# Nanobody recognition of a PadR family transcriptional regulator

The target was a PadR family transcriptional regulator from an Acidobacteriota bacterium.

Target sequence: MRTRAFLNSELLPGTLEMLILKTLNRGPAHGYAIARHLERTSKEVLRIGESSLYPALQRLLLNGFVRAEWGESELKRRVRIYRISPLGRKHLEQQAESFARLIDAIALVMEES

Starting nanobody, numbered sequentially along the chain: QVQLVESGGGLVQPGGSLRLSCAASGFTSSLGSHGWFRQDPGKEREFVAALSGFFGTTAYADSVKGRFTISRDNAKNTLYLQMNNPKPEDTAVYYCARSYKVSVGSDPSDMDYWGQGTQVTVSS

Predicted starting complex, target first:
């Protein structure tokens, strides 16, 4: 029996954007592919719905961290294909550093006896 | 508490081999850069090798390429430096270090945590 999946509202701010950038660092992808990749690799602990995914992608586009162009999905449908920009790759590295530092700090507090 | 502990140092003959270990504890994430540095008395710490947890890439100082190999056992949270064909100039105190920065880097000032060091002596 599967445990409850985490929604974007339950993540620390900016975490979904970081995960999207990590996914696109593997190569370009359309939105459904990004969401499915995150769900599979998190062993379904994360649930990424359209109401969370596309606003996050829009923020990444507006900040210049990703680029988008029209292409085709695996089903031969017209979709937006997203790819990480050089600025986005630099941002991803900074986010990964900050996140790792934060979760170590939180773990220390929670393990304080 | 966060801790890095080196082991495996000692005396080795030129042309032999030695493997250094660095046990890490207290870290939740292993995304950052994991490195080995070395230091002669009176000198600054010198880059030897690094491994990025995030990228899975490695880097080596030119002086050790082809002779030393960095690797990691994620299950044991242990970093290794395999030292093959050591030379007298490899004699130094060896330190493991960890940075939250995810790109491999050769600058000691970028490291967030250091081990205590282990002496490696290559007989002349």
């Amino acid at each position: 029996m599967r445990t409850r999946a985490f929604l974007n509202s339950e993540l620390l701010p900016g975490t979904l954007e970081m995960l999207i950038l990590k996914t696109l660092n593997r190569g370009p992808a359309h939105g459904y592919a990004i969401a499915r990749h995150l769900e599979r690799t998190s062993k379904e602990v994360l649930r990424i719905g359209e109401s969370s995914l596309y606003p996050a992608l829009q923020r990444l586009l507006l900040n210049g961290f990703v680029r988008a162009e029209w292409g085709e999905s695996e089903l031969k449908r017209r979709v937006r294909i997203y790819r990480i920009s050089p600025l986005g790759r630099k941002h991803l590295e900074q986010q990964a550093e900050s996140f790792a530092r934060l979760i170590d700090a939180i773990a220390l507090v929670m393990e304080e006896s | 508490q966060v801790q890095l502990v080196e082991s495996g140092g000692g005396l080795v003959q030129p042309g032999g081999s030695l493997r250094l270990s660095c046990a890490a504890s207290g870290f939740t994430s292993s995304l950052g850069s994991h490195g080995w540095f070395r230091q002669d008395p009176g000198k600054e710490r010198e880059f030897v090798a690094a491994l990025s947890g995030f990228f899975g890439t490695t880097a080596y100082a030119d002086s050790v390429k082809g002779r030393f190999t960095i690797s990691r056992d994620n299950a044991k949270n242990t970093l290794y430096l395999q030292m093959n064909n050591p030379k007298p100039e490899d004699t130094a105190v060896y330190y493991c270090a960890r940075s939250y920065k995810v790109s491999v880097g050769s600058d000691p000032s970028d490291m967030d945590y250091w081990g205590q060091g282990t002496q490696v002596t290559v007989s002349s």

All structures and binding outcomes described here were computed rather than measured.

Trial 1. For predicted binding, the nanobody substitutions Lys101Arg and Val104Thr were together detrimental relative to the starting design, the initial reference. In CDR3, lysine and arginine alike only grazed target Glu97, and neither residue at 104 made a lasting contact. The contacts did not explain the loss.

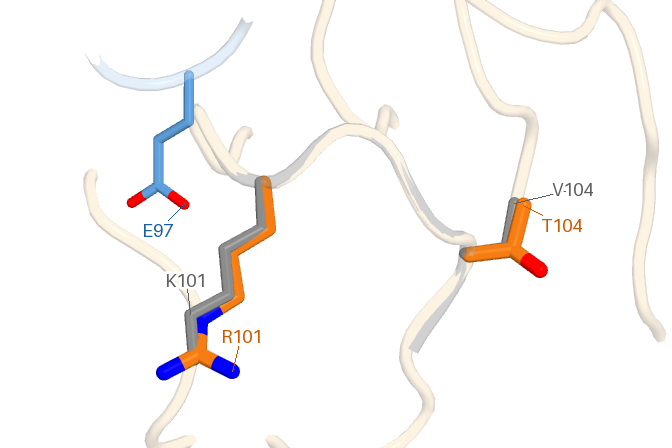
Lys101Arg and Val104Thr near target Glu97, with old side chains in gray, new ones in orange and target residues in blue. Here and below, any dashes link polar atoms that lie close in one sampled model; the text counts only contacts that most of the models share.

Trial 2. When Lys101Asn was introduced into the reference, predicted binding weakened. Asparagine brushed target Glu97 as lysine had, and binder Ser103 gained a hydrogen bond to target Glu93. Removing a positive charge near these glutamates may have cost some attraction, but no lost contact accounted for the result.

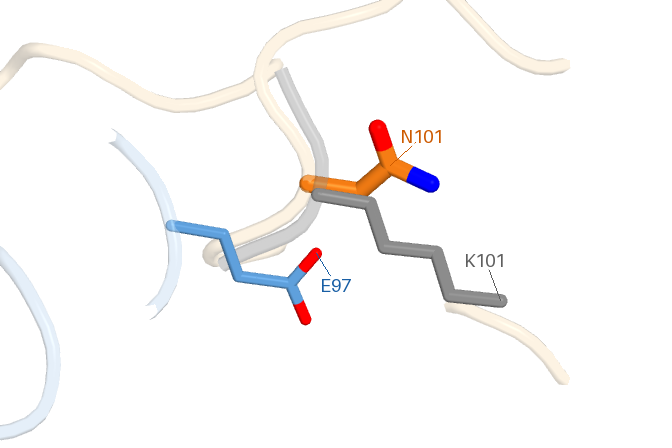
Lys101Asn beside target Glu97.

Trial 3. The variant carrying Ser29Lys and Tyr100Gln showed a large loss in modelled binding. In the reference, binder Ser29 lay against target Ala100 and Ile103 and made a backbone hydrogen bond to Asp104. Binder Tyr100 spread across target Glu97, Ala100, Arg101 and Asp104, hydrogen bonding to the last. The variant could not be placed reliably. Glutamine lacks tyrosine's broad ring, but either substitution could have been responsible.

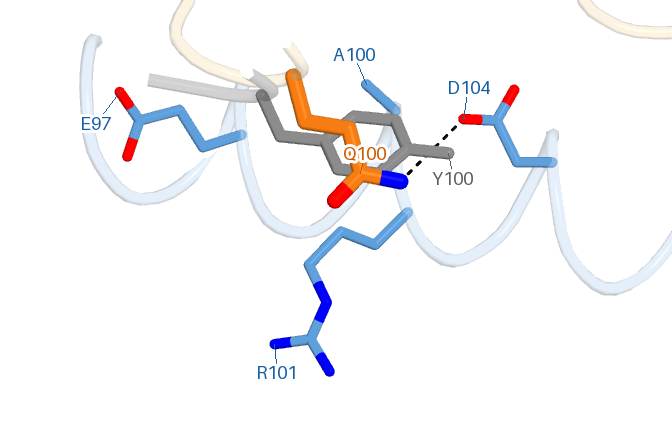
Tyr100Gln with target Glu97, Ala100, Arg101 and Asp104.

Trial 4. As far as predicted binding went, Ser30Gly was beneficial, and it entered the reference. Neither residue at this CDR1 position held a steady target contact. Nearby, binder Thr28 gained a hydrogen bond to target Asp104, while binder Ser29 gave up its backbone bond to that residue and its packing against target Ile103. Glycine's flexibility may have let the loop settle more favorably.

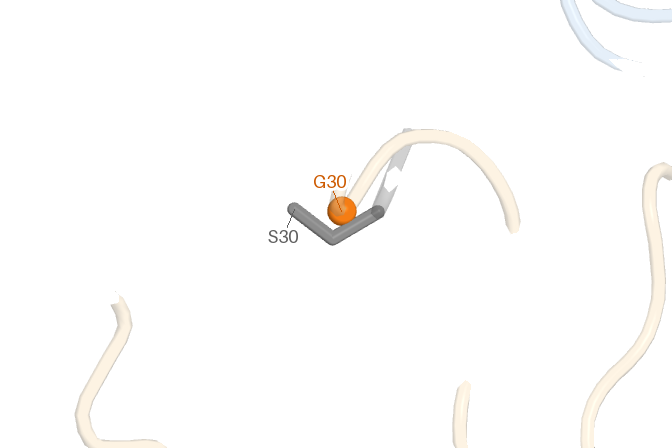
Ser30Gly, with no target residue near enough to be drawn.

Trial 5. Introducing Thr28Ile and Tyr100Asn greatly weakened predicted binding. Binder Thr28 had rested on target Ile103 and held Asp104 through backbone and side-chain hydrogen bonds, while binder Tyr100 had covered the target helix from Glu97 to Asp104. No dependable pose emerged for the variant. Losing two hydroxyl partners of the same carboxylate was a plausible cause, although the two effects were not separated.

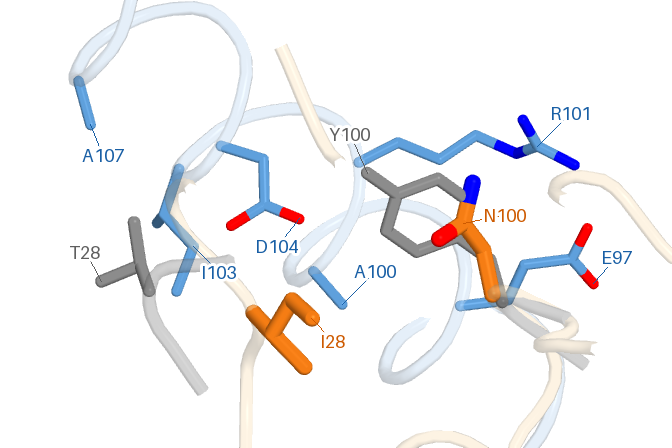
Tyr100Asn and Thr28Ile laid onto the reference pose, with target Glu97, Ala100, Arg101, Ile103, Asp104 and Ala107.

Trial 6. For Lys101Gly, the computed result was a loss of binding relative to the reference. Contact with target Glu97 was marginal before and after. As with asparagine, lysine was preferred for reasons the direct contacts did not reveal.

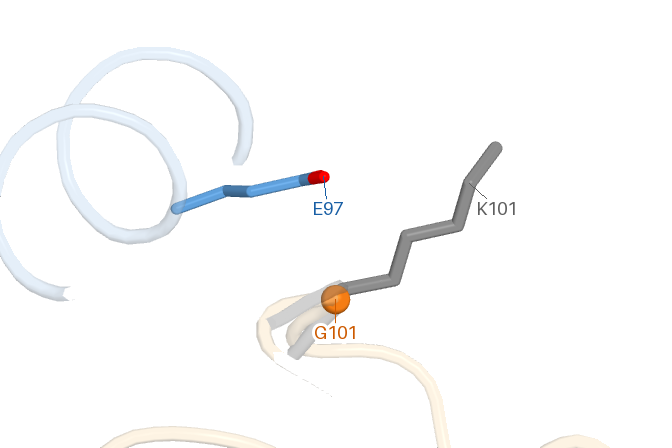
Lys101Gly beside target Glu97.

Trial 7. In terms of predicted binding, Phe55Val was about neutral and was not retained. The CDR2 phenylalanine had leaned on target Glu93, whereas valine only just reached target Asn25. An aromatic ring against that acidic side chain apparently contributed little.

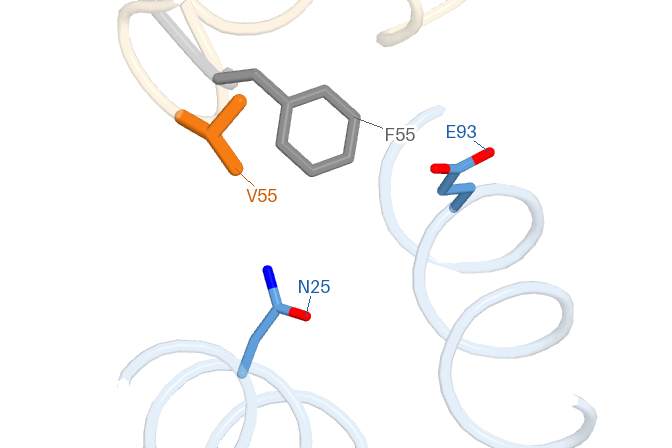
Phe55Val with target Asn25 and Glu93.

Trial 8. When Phe54Leu and Gly105Ser were introduced, predicted binding improved, and both were carried forward. Binder Phe54 had contacted target Lys22, Leu92 and Ala96, with a backbone hydrogen bond to Lys22; leucine kept only the packing against Lys22. Binder position 105 had no stable contact in either form. The sparser contacts did not explain the gain, and neither substitution could be credited alone.

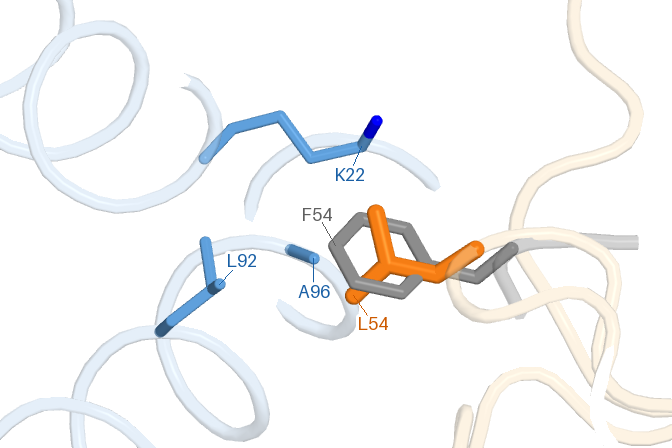
Phe54Leu with target Lys22, Leu92 and Ala96.

Trial 9. The Ser29Ile variant showed a large loss in predicted binding. Serine had lightly touched target Ala100, Ile103 and Asp104, but isoleucine made no steady contact, and binder Thr28 lost its packing on target Ile103 and both hydrogen bonds to Asp104. New contacts, including a salt bridge from binder Arg98 to target Asp104, did not compensate. The larger, nonpolar side chain probably displaced CDR1 from the helix.

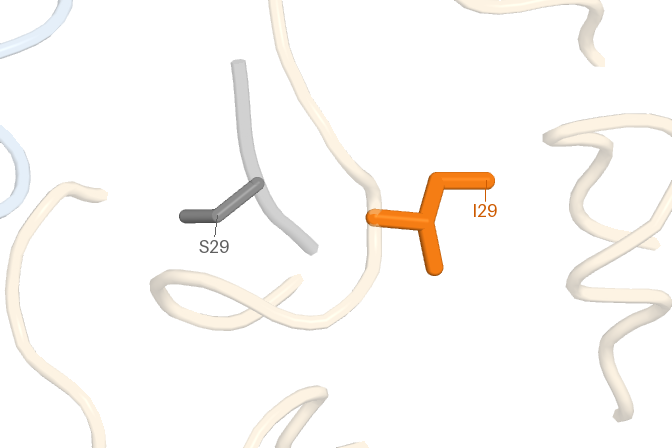
Ser29Ile, with the earlier binder laid onto the new pose and no target residue near enough to be drawn.

Trial 10. For modelled binding, Leu31Gln with Asp112Thr was strongly detrimental. Binder Leu31 had covered target Ala100, and binder Asp112 had formed a salt bridge with target Arg101. The variant had no reliable pose. A polar amide would be a poor partner for alanine's methyl group, and threonine cannot form the ion pair, so either change might have contributed.

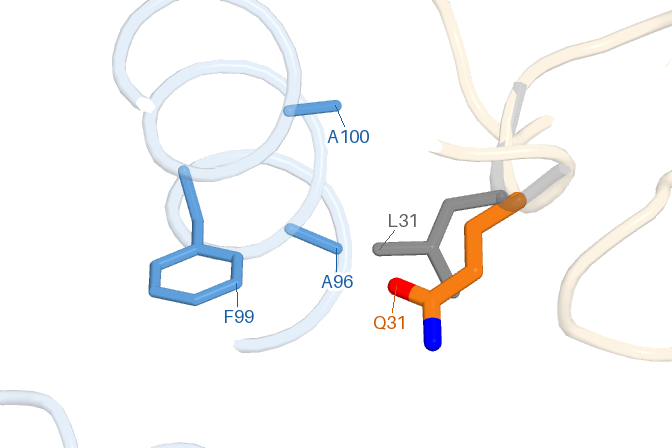
Leu31Gln laid onto the reference pose, with target Ala96, Phe99 and Ala100.

Trial 11. When the reversions Gly30Ser and Leu54Phe were made together, predicted binding weakened sharply. Binder position 30 still had no steady contact. Phenylalanine reached target Leu92 and Ala96 in addition to Lys22, but binder Leu31 lost its hold on target Ala100. Only Gly105Ser distinguished this variant from the start, suggesting that it could not sustain the earlier gains by itself.

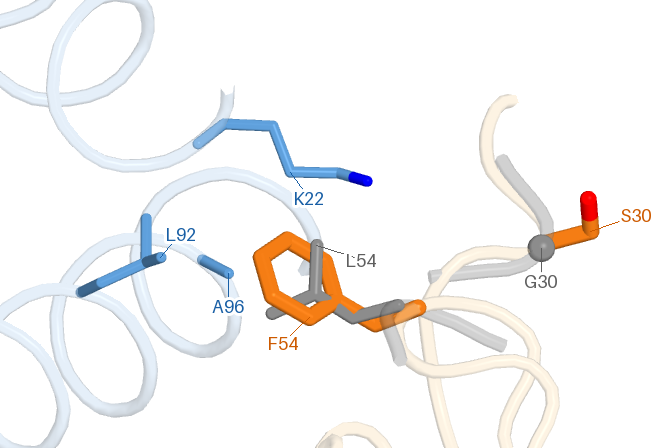
Leu54Phe and Gly30Ser with target Lys22, Leu92 and Ala96.

Trial 12. For Leu31Val with Tyr100Leu, the result was a large loss in computed binding. Valine kept the contact with target Ala100 and added Ala96. Leucine retained only target Arg101 among tyrosine's partners and could not hydrogen bond to Asp104. The salt bridge from binder Asp112 also disappeared, although binder Leu54 and Val102 gained contacts. The missing ring and hydroxyl seemed the likelier cause, but this was not isolated.

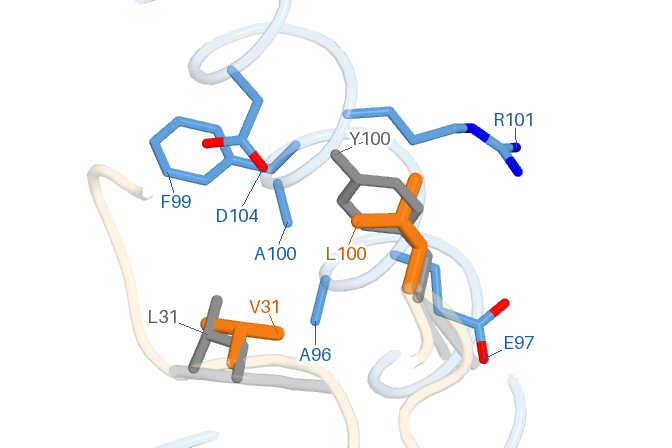
Tyr100Leu and Leu31Val with target Ala96, Glu97, Phe99, Ala100, Arg101 and Asp104.

Trial 13. As far as predicted binding went, Lys101Arg with Asp112Asn was highly detrimental. Binder Lys101 had skimmed target Glu97, and binder Asp112 had paired with target Arg101; the variant's placement was too uncertain to assign contacts. Neutralizing the aspartate may have mattered, but Lys101Arg had also featured in an earlier loss.

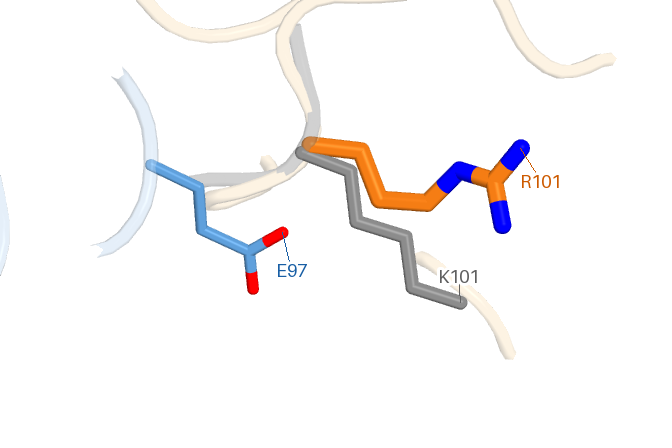
Lys101Arg laid onto the reference pose, beside target Glu97.

Trial 14. Introducing Ser29Thr left predicted binding essentially unchanged, and serine was kept. Threonine made the same glancing contacts with target Ala100, Ile103 and Asp104. Binder Val102 gained packing on target Ala96 as binder Leu31 lost it on target Ala100. Set beside isoleucine, this suggested that branching was tolerated at 29 if the side chain stayed small and polar.

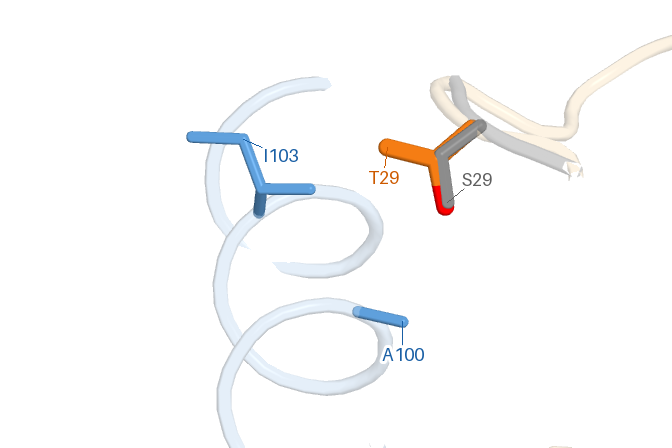
Ser29Thr with target Ala100 and Ile103.

Trial 15. The variant combining Leu54Phe and Lys101Arg fell far below the reference in predicted binding. Binder Leu54 had rested against target Lys22, with binder Lys101 at the edge of target Glu97. Both substitutions preserved general chemical character, and without a trustworthy pose the contacts could not explain the loss.

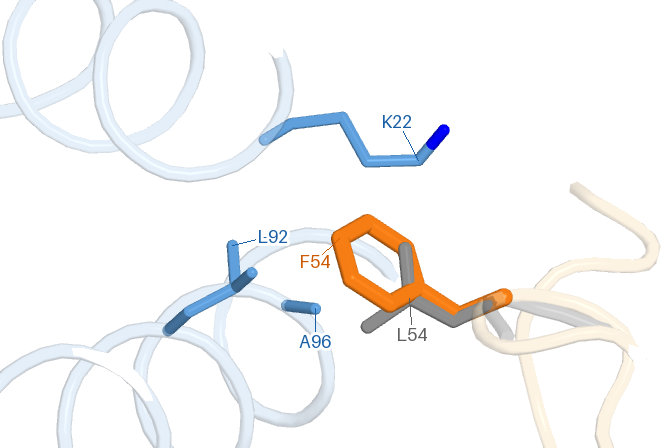
Leu54Phe laid onto the reference pose, with target Lys22, Leu92 and Ala96.

Trial 16. For predicted binding, Phe55Asp with Val102Gln was beneficial, and both joined the reference. Binder Phe55 had by then lain against target Arg89, Leu92 and Glu93; aspartate instead put a like charge near Glu93. Binder Val102 had contacted only target Glu93, whereas the longer glutamine extended across Glu93, Ala96 and Glu97. Binder Leu54 gained a backbone hydrogen bond to target Lys22 and packing on Leu92 and Glu93. This closer fit may have outweighed the charge repulsion and the loss of the binder's Ser103 hydrogen bond and Asp112 salt bridge, though neither substitution was tested alone.

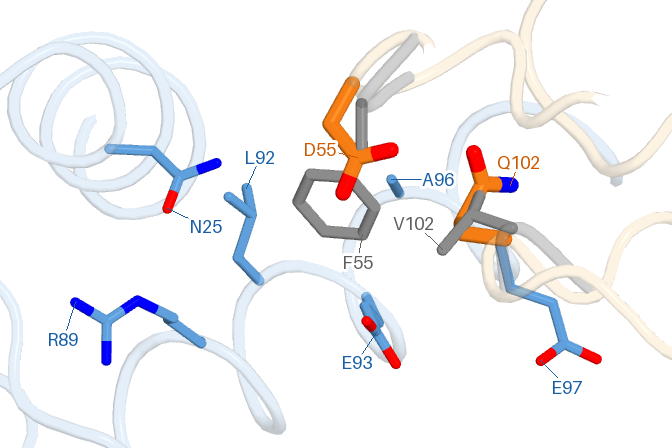
Val102Gln and Phe55Asp with target Asn25, Arg89, Leu92, Glu93, Ala96 and Glu97.

Trial 17. When Leu54Phe and Tyr100Val were introduced, modelled binding was greatly weakened. Phenylalanine kept leucine's contacts except that with target Glu93, and binder Asp55 no longer lay close to that glutamate. Valine still met target Glu97 and Arg101 but lost Ala100 and Asp104, including the hydrogen bond. Its short reach offered a likely explanation, with a contribution from phenylalanine also possible.

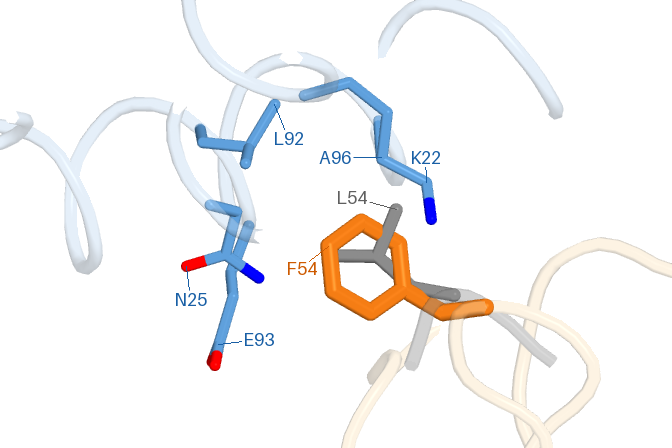
Leu54Phe with target Lys22, Asn25, Leu92, Glu93 and Ala96.

The best design was that of trial 16, carrying Ser30Gly, Phe54Leu, Phe55Asp, Val102Gln and Gly105Ser. It had a confidently modelled interface and was predicted to bind far better than the starting nanobody.

Final sequence: QVQLVESGGGLVQPGGSLRLSCAASGFTSGLGSHGWFRQDPGKEREFVAALSGLDGTTAYADSVKGRFTISRDNAKNTLYLQMNNPKPEDTAVYYCARSYKQSVSSDPSDMDYWGQGTQVTVSS

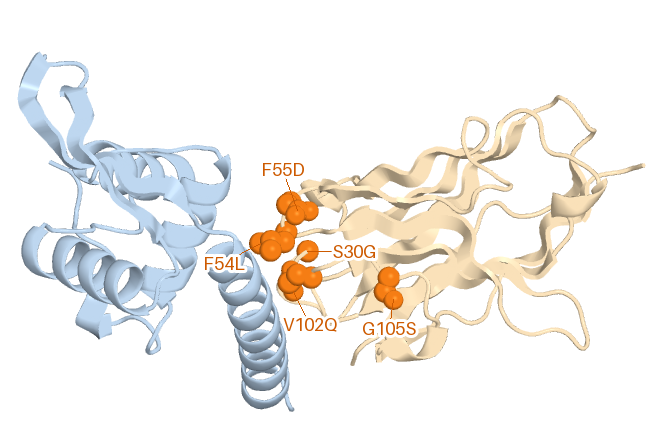
The final complex, with the target in pale blue, the binder in pale orange and side chains that differ from the start as orange spheres.

The predictions favored a binder that met target Asp104 with hydroxyl groups from Thr28 and Tyr100, the tyrosine ring lying along the target helix. They also favored a small polar residue at binder position 29, glycine at 30 and a nonpolar side chain at 31 over target Ala100. Toward the other end of the site, the preferred design set Leu54 against target Lys22, Leu92, Glu93 and Ala96, and Gln102 along target Glu93, Ala96 and Glu97. Except at 29 and 30, these preferences rested on paired substitutions.

Binder Lys101 was best retained despite its slight contact, whereas the ring at 55 was dispensable and the best design did without the Asp112 salt bridge. The predictions argued against a bulky residue at 29, and against every combination that replaced binder Tyr100 or Asp112 or restored phenylalanine at 54.